Editing a minibinder against a phage head-tail connector protein

A lone tryptophan stood out at this site, among strands, helices and loops bearing nonpolar side chains and several arginines. The target was a phage gp6-like head-tail connector protein from Roseobacteraceae, possibly just one domain of it. Every structure and outcome here was computed, and none was measured.

The target sequence: MKNLTTAALGPVTKAEFKRAIHMLEIETDDDDLIDGLIASATAVVDTATAHPMVAADFEFDVPVGCWRRWWFPVRPVNSVSKVEWQDADGVWQGAGPGAAQLLRPHDEPQLVVPADLAASLRTAQAVRVTANAGGAPTQQHRQAVIMMVKEWRDAGIALDGVVPAELSFPIRALIKQVRYRRPEVVC

The 66-residue starting binder: MFDILRSKNATLITADTRSDTYRAGFVPGPDGKKYLIIVDSDDTVFKFRVDDEDEALEKLEEFVSR

Computed backbone of the complex, before any changes:
Amino acid sequence: MKNLTTAALGPVTKAEFKRAIHMLEIETDDDDLIDGLIASATAVVDTATAHPMVAADFEFDVPVGCWRRWWFPVRPVNSVSKVEWQDADGVWQGAGPGAAQLLRPHDEPQLVVPADLAASLRTAQAVRVTANAGGAPTQQHRQAVIMMVKEWRDAGIALDGVVPAELSFPIRALIKQVRYRRPEVVC
Amino acid sequence: MFDILRSKNATLITADTRSDTYRAGFVPGPDGKKYLIIVDSDDTVFKFRVDDEDEALEKLEEFVSR
Repeated sequence: MKNLTTAALGPVTKAEFKRAIHMLEIETDDDDLIDGLIASATAVVDTATAHPMVAADFEFDVPVGCWRRWWFPVRPVNSVSKVEWQDADGVWQGAGPGAAQLLRPHDEPQLVVPADLAASLRTAQAVRVTANAGGAPTQQHRQAVIMMVKEWRDAGIALDGVVPAELSFPIRALIKQVRYRRPEVVC
Repeated sequence: MFDILRSKNATLITADTRSDTYRAGFVPGPDGKKYLIIVDSDDTVFKFRVDDEDEALEKLEEFVSR
């Protein structure tokens, strides 16, 4: 069963939101709006915290020069399944699971490439990595989504309407508590 | 330089400049349209309607170059 509702698979449900703002479950007139606002707020929080709240397989473009060690731009990273590189002829080559090591010291996920693989990568035109990342949202992530949806709904904001907007101070405080701050030296 | 990660549902981007790190996402909206979300270091959110990832990346490059 393909769950093409993945755009609506945020960790905050409509029922959870309704309970948080004391709305009755039988009040369904705003259901489509609420679902849309939750999806939009989830995307903002995922982006702002560098923490996808729903775990997924991601393909990462690794910058040229990061052939031995590279910090992932998001957390958590749960597993690495592929390391691929484009050789001088433009042909994609690959190494399977275990070809590179995933380390997570201080919850700062990094890819470490052993010397033999690094030799292959030094002449590569491009490098990409497939890894499972995200999931395990904290209560702060959930609360940030809830508060954002409430603020937007109270303001009467249409689904496509907010550009630009500052996040309110309480929401920014929640994001700051959980935001992944990638190490500045990414290689 | 952009660090790009892609899933079936979203593309997330970290844009490091000399003075700042921007967090960006190219994401589907609930209305079926697609958007570029940019969050700066002050947690100001910018949202742009975009048609595809190439447009999103062009817009992001323009944005961070200001």

The binder's first strand paired with the target's E59 and D61, while its later strands covered the target helix carrying A43, V44, T47 and A48. Each design was built from the current lead and compared with it, beginning with this starting binder.

The first edit was A to L at position 24, in the binder's third strand, where alanine grazed the target's T47. The design scored below the lead. Leucine also only brushed T47, so the contacts offered no explanation.

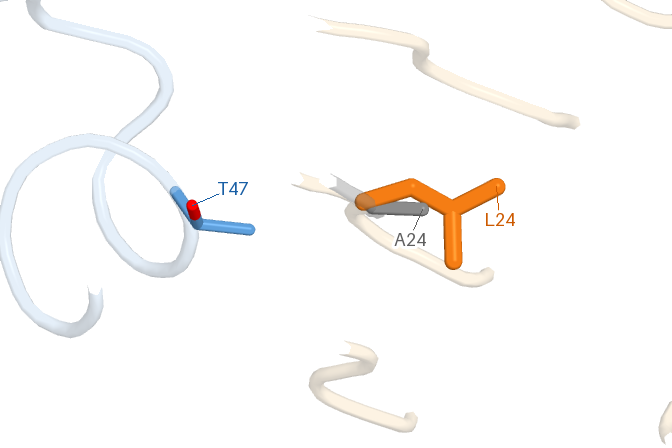
A to L at position 24 near the target's T47, with the old side chain gray, the new one orange and target residues blue. Dashes in these pictures mark polar contacts in a single prediction; the text counts only contacts that most of the models share.

Next door came R to E at position 23. Arginine lay against the target's T47 and A48 and hydrogen bonded to the A48 backbone, despite the like charge of target R179 nearby. This edit was predicted to diminish binding greatly. No reliable pose emerged. Perhaps the starting interface needed arginine's contacts more than it could profit from an opposite charge.

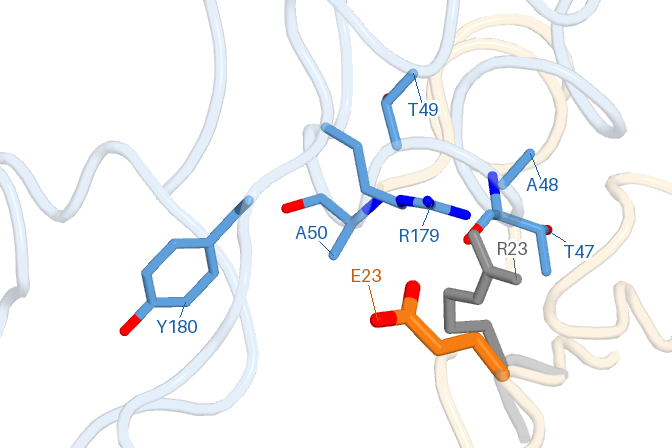
R to E at position 23, overlaid on the earlier pose, with target T47, A48 and R179.

One design combined L to I at position 5, R to H at position 23 and A to E at position 24. The first-strand leucine had rested on the target's F58, F60 and V74, and the other two residues met the helix. It scored below the lead. Its placement was uncertain, and no single edit could be blamed.

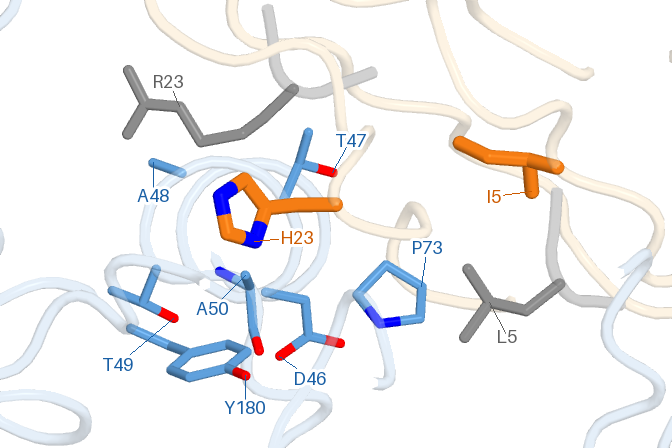
R to H at position 23 and L to I at position 5, overlaid on the earlier pose, with target T47, A48 and P73.

In the fifth strand came D to N at position 43, where aspartate leaned on the target's R172 and formed a salt bridge with R179. The result fell far below the lead, with no dependable pose. Asparagine keeps the size but drops the charge, suggesting that these arginines favored an acidic partner.

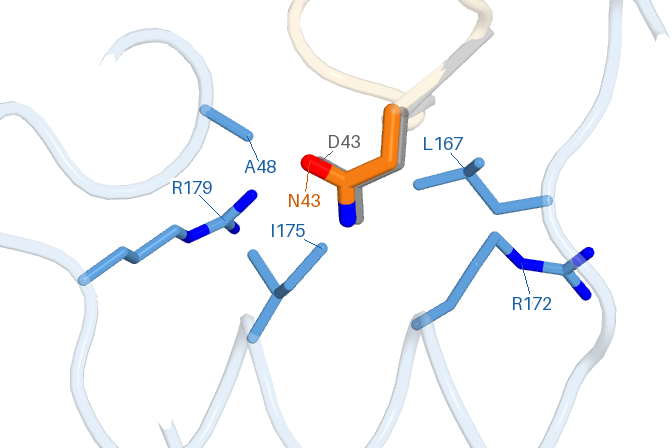
D to N at position 43, with target R172 and R179.

Another design joined R to Q at position 6, R to S at position 23 and K to I at position 47. Binder R6 had paired with the target's E59 backbone and formed a salt bridge with D61, R23 met the helix, and K47 lay on target V163. Together they were predicted to diminish binding. The pose shifted, all three new residues made only glancing contacts, and binder M1 left target P63. The lost strand pairing and salt bridge may have contributed.

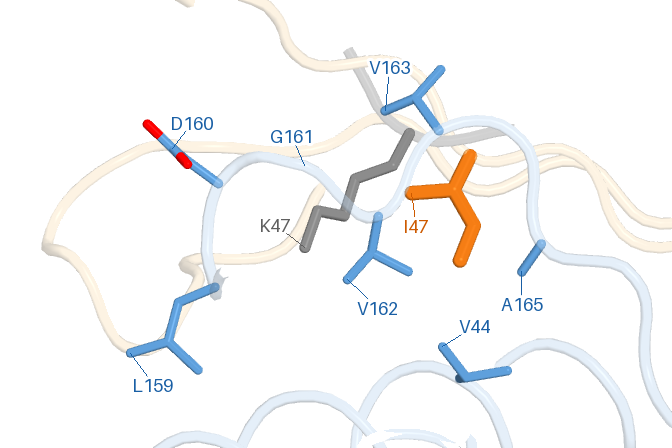
K to I at position 47, with target V162, V163 and A165.

Then came R to Q at position 23, replacing the arginine on target T47 and A48 with a neutral amide. It scored far below the lead and could not be placed reliably. As with glutamate, a shorter polar side chain apparently failed to substitute in this starting binder.

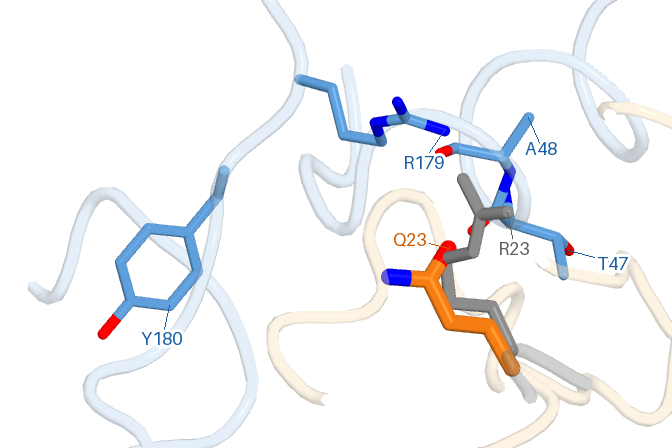
R to Q at position 23, overlaid on the earlier pose, with target T47, A48 and R179.

The fourth strand received I to R at position 37, where isoleucine sat on the target's A43 and V44. A large loss of binding was predicted, and the pose was unresolved. That nonpolar patch probably had no way to accommodate a long, charged side chain.

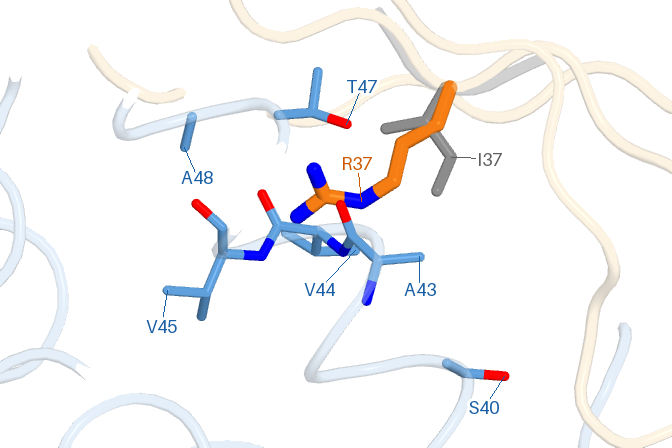
I to R at position 37, overlaid on the earlier pose, with target A43 and V44.

The next design carried T to W at position 14, R to L at position 23 and T to M at position 44. Besides the arginine's helix contacts, binder T14 had skimmed target P73, and T44 had skimmed target A165 and E166. It scored far below the lead, without a trustworthy pose. Added bulk or the missing arginine could have been responsible.

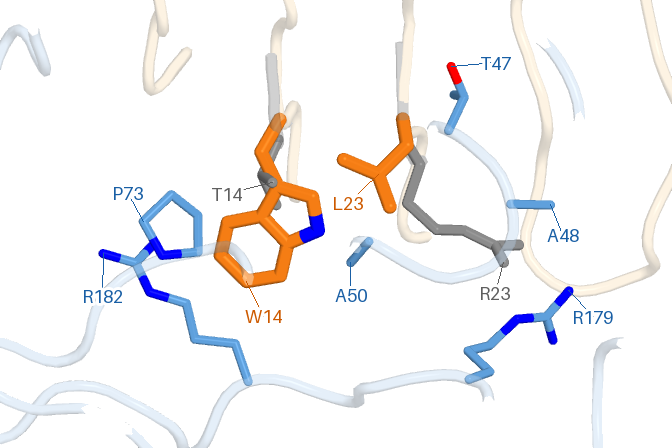
R to L at position 23 and T to W at position 14, with target T47, A48 and P73.

N to Y at position 9, V to I at position 45 and F to Y at position 48 arrived together. Only the valine had steady contacts, touching target V44 and L167 and pairing with the A165 backbone. This combination scored below the lead. Isoleucine kept those contacts, binder Y9 grazed target N3, and Y48 made no lasting contact, leaving the decline unexplained.

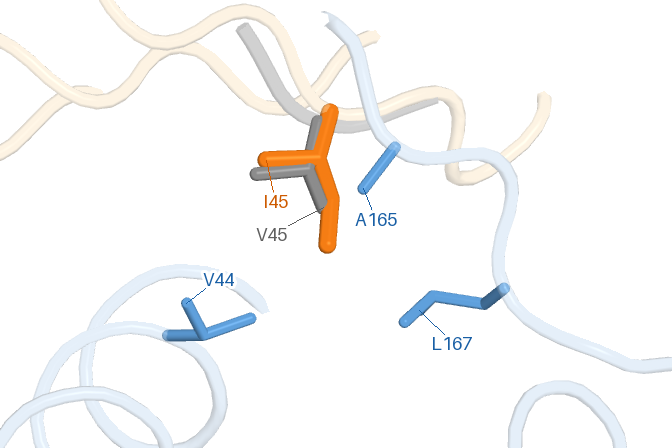
V to I at position 45, with target V44, A165 and L167.

In the second strand came L to Q at position 12, where leucine lightly touched the target's T47, P52 and V74. The design scored about level with the lead, which stayed. Glutamine brushed target D46 and T47, and binder M1 lost target P63. The loosely seated leucine had probably contributed little.

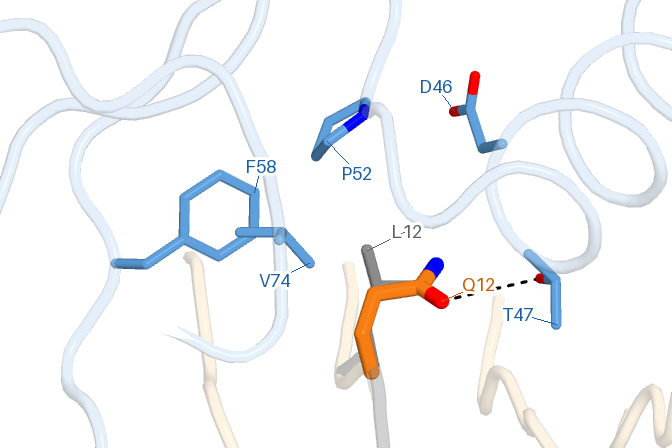
L to Q at position 12, with target D46, T47, P52 and V74.

V to I at position 39 enlarged a fourth-strand residue resting on target T47 and A48. Predicted binding hardly changed, and valine stayed. Isoleucine also reached target V44, so the extra methyl group seemed to fit without adding much.

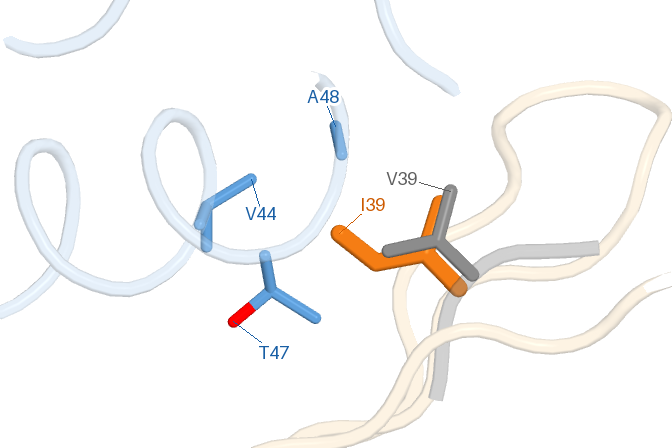
V to I at position 39, with target V44, T47 and A48.

In the loop after the first strand came S to G at position 7, where serine pressed on target F58. This design scored far above the starting binder and became the current lead. Glycine only skimmed target D57 and F58, while binder T44 settled on target A165. Losing the side chain, or freeing the backbone, may have let the binder seat better.

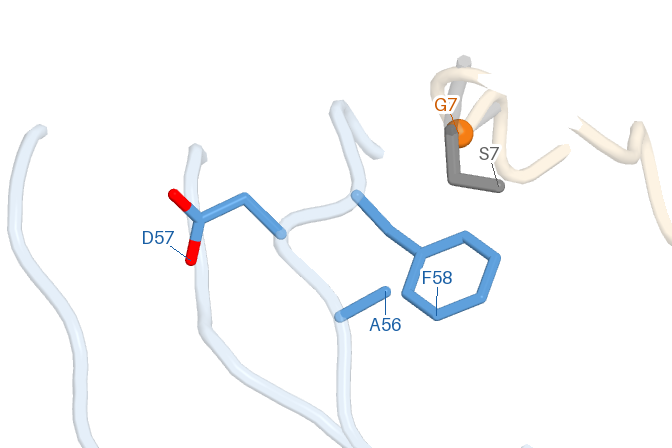
S to G at position 7, with target D57 and F58.

With glycine in place came L to A at position 5, trimming the residue on target F58, F60 and V74. The edit was predicted to boost binding and was kept. Alanine still met both phenylalanines, and binder L12 now rested on target P52 and V74, although T44 lost its new contact. The smaller side chain plausibly let the neighboring strand come closer.

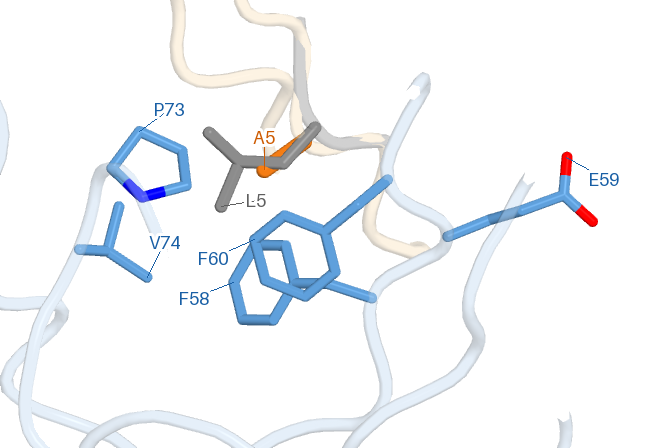
L to A at position 5, with target F58, F60 and V74.

K to R at position 33 altered a fourth-strand lysine with no persistent target contact. It scored roughly even with the lead and was not kept. Arginine just reached target D160, probably too loosely for the opposite charges to matter.

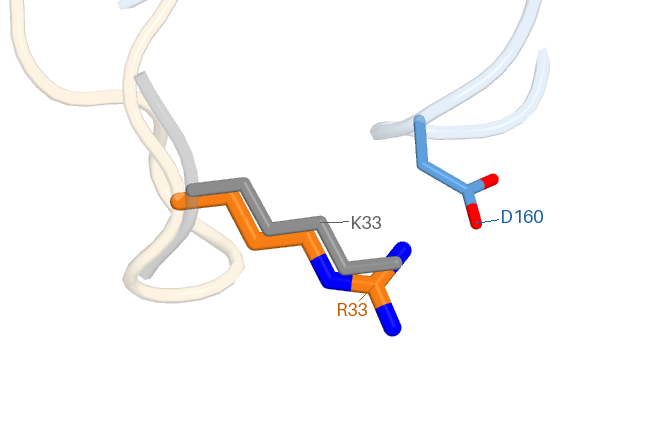
K to R at position 33, with target D160.

The next design combined D to H at position 3, L to F at position 12 and F to Y at position 26. Aspartate had touched target P73 and formed a salt bridge with R182, leucine lay on target P52 and V74, and phenylalanine had no steady contact. It scored above the lead, and all three edits were carried forward.

Histidine hydrogen bonded to the target's tryptophan, W70, and to R182, and lay against both and P73. Binder F12 spread across target D46, T47, P52, F58 and V74, while Y26 stayed clear. Binder A5 gained target V74, and T14 touched target R182 and bonded to the P73 backbone. The rings at positions 3 and 12 probably filled the surface better, though no edit was isolated.

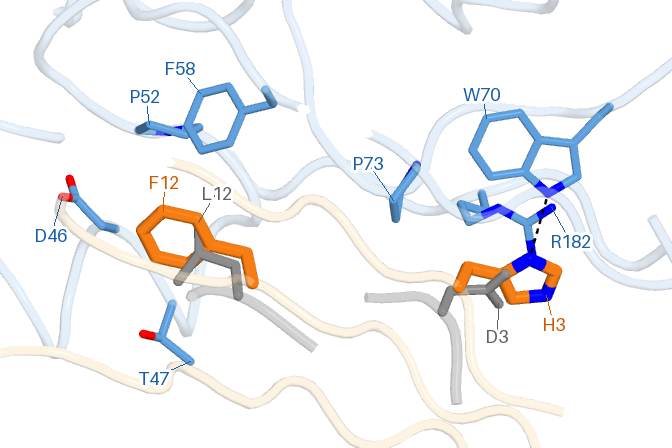
D to H at position 3 and L to F at position 12, with target P52, F58, W70 and R182.

I to V at position 4 shortened a residue paired with the target's D61 backbone. Predicted binding held steady, and isoleucine stayed. Valine kept the hydrogen bond, as expected for a main-chain interaction.

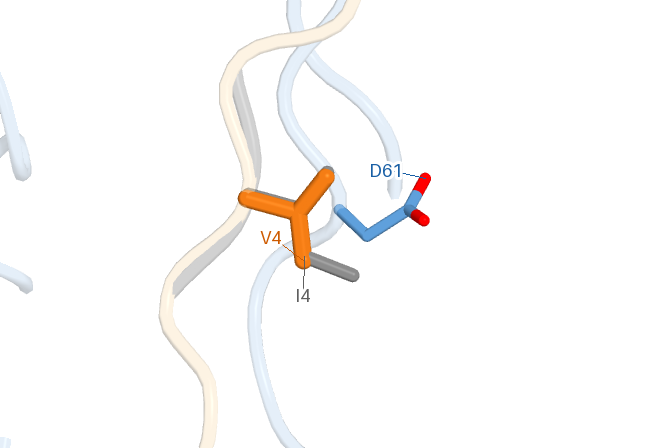
I to V at position 4, with target D61.

Then came R to A at position 23. In this lead, arginine touched target T47, A48 and R179 and bonded to the Y180 backbone. The design scored about the same, so arginine remained. Alanine touched only T47, and binder T14 lost its bond to target P73. Perhaps the improved interface no longer depended on arginine, or alanine was simply easier to accommodate than the earlier replacements.

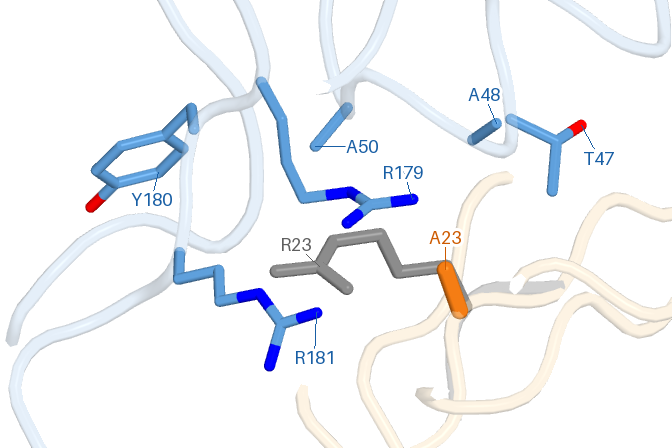
R to A at position 23, with target T47, A48, R179 and Y180.

The best design carried H3, A5, G7, F12 and Y26. It scored far above the start, with a confidently predicted interface.

Its sequence: MFHIARGKNATFITADTRSDTYRAGYVPGPDGKKYLIIVDSDDTVFKFRVDDEDEALEKLEEFVSR

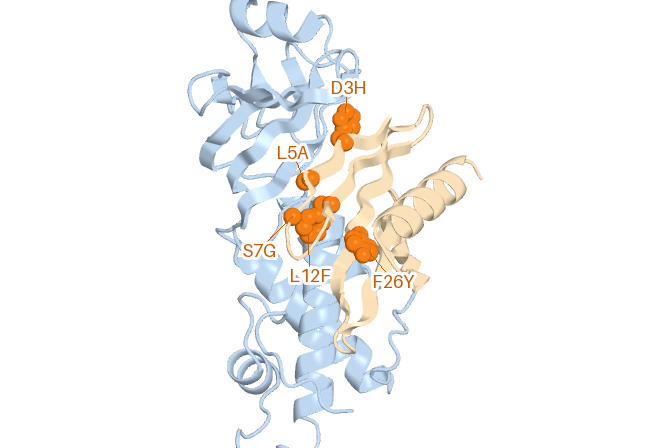
The final complex, with the target pale blue, the binder pale orange and side chains that differ from the start as orange spheres.

For this target, the predictions favored backbone pairing from binder positions 4, 6 and 45 to target D61, E59 and A165, with binder R6 also forming a salt bridge to D61. Near target F58 they favored small residues: alanine at binder position 5 and glycine at 7. As part of one combined change, they favored phenylalanine at 12 over target P52 and V74, and histidine at 3 against target W70 and R182.

Along the target's helix, the predictions favored branched nonpolar side chains at binder positions 37, 39 and 45, with aspartate at 43 facing target R179. Position 23 accepted arginine or, in the improved binder, alanine. They argued against arginine at 37, removing the charge at 43 and, at least in the starting binder, glutamate or glutamine at 23 and leucine at 24.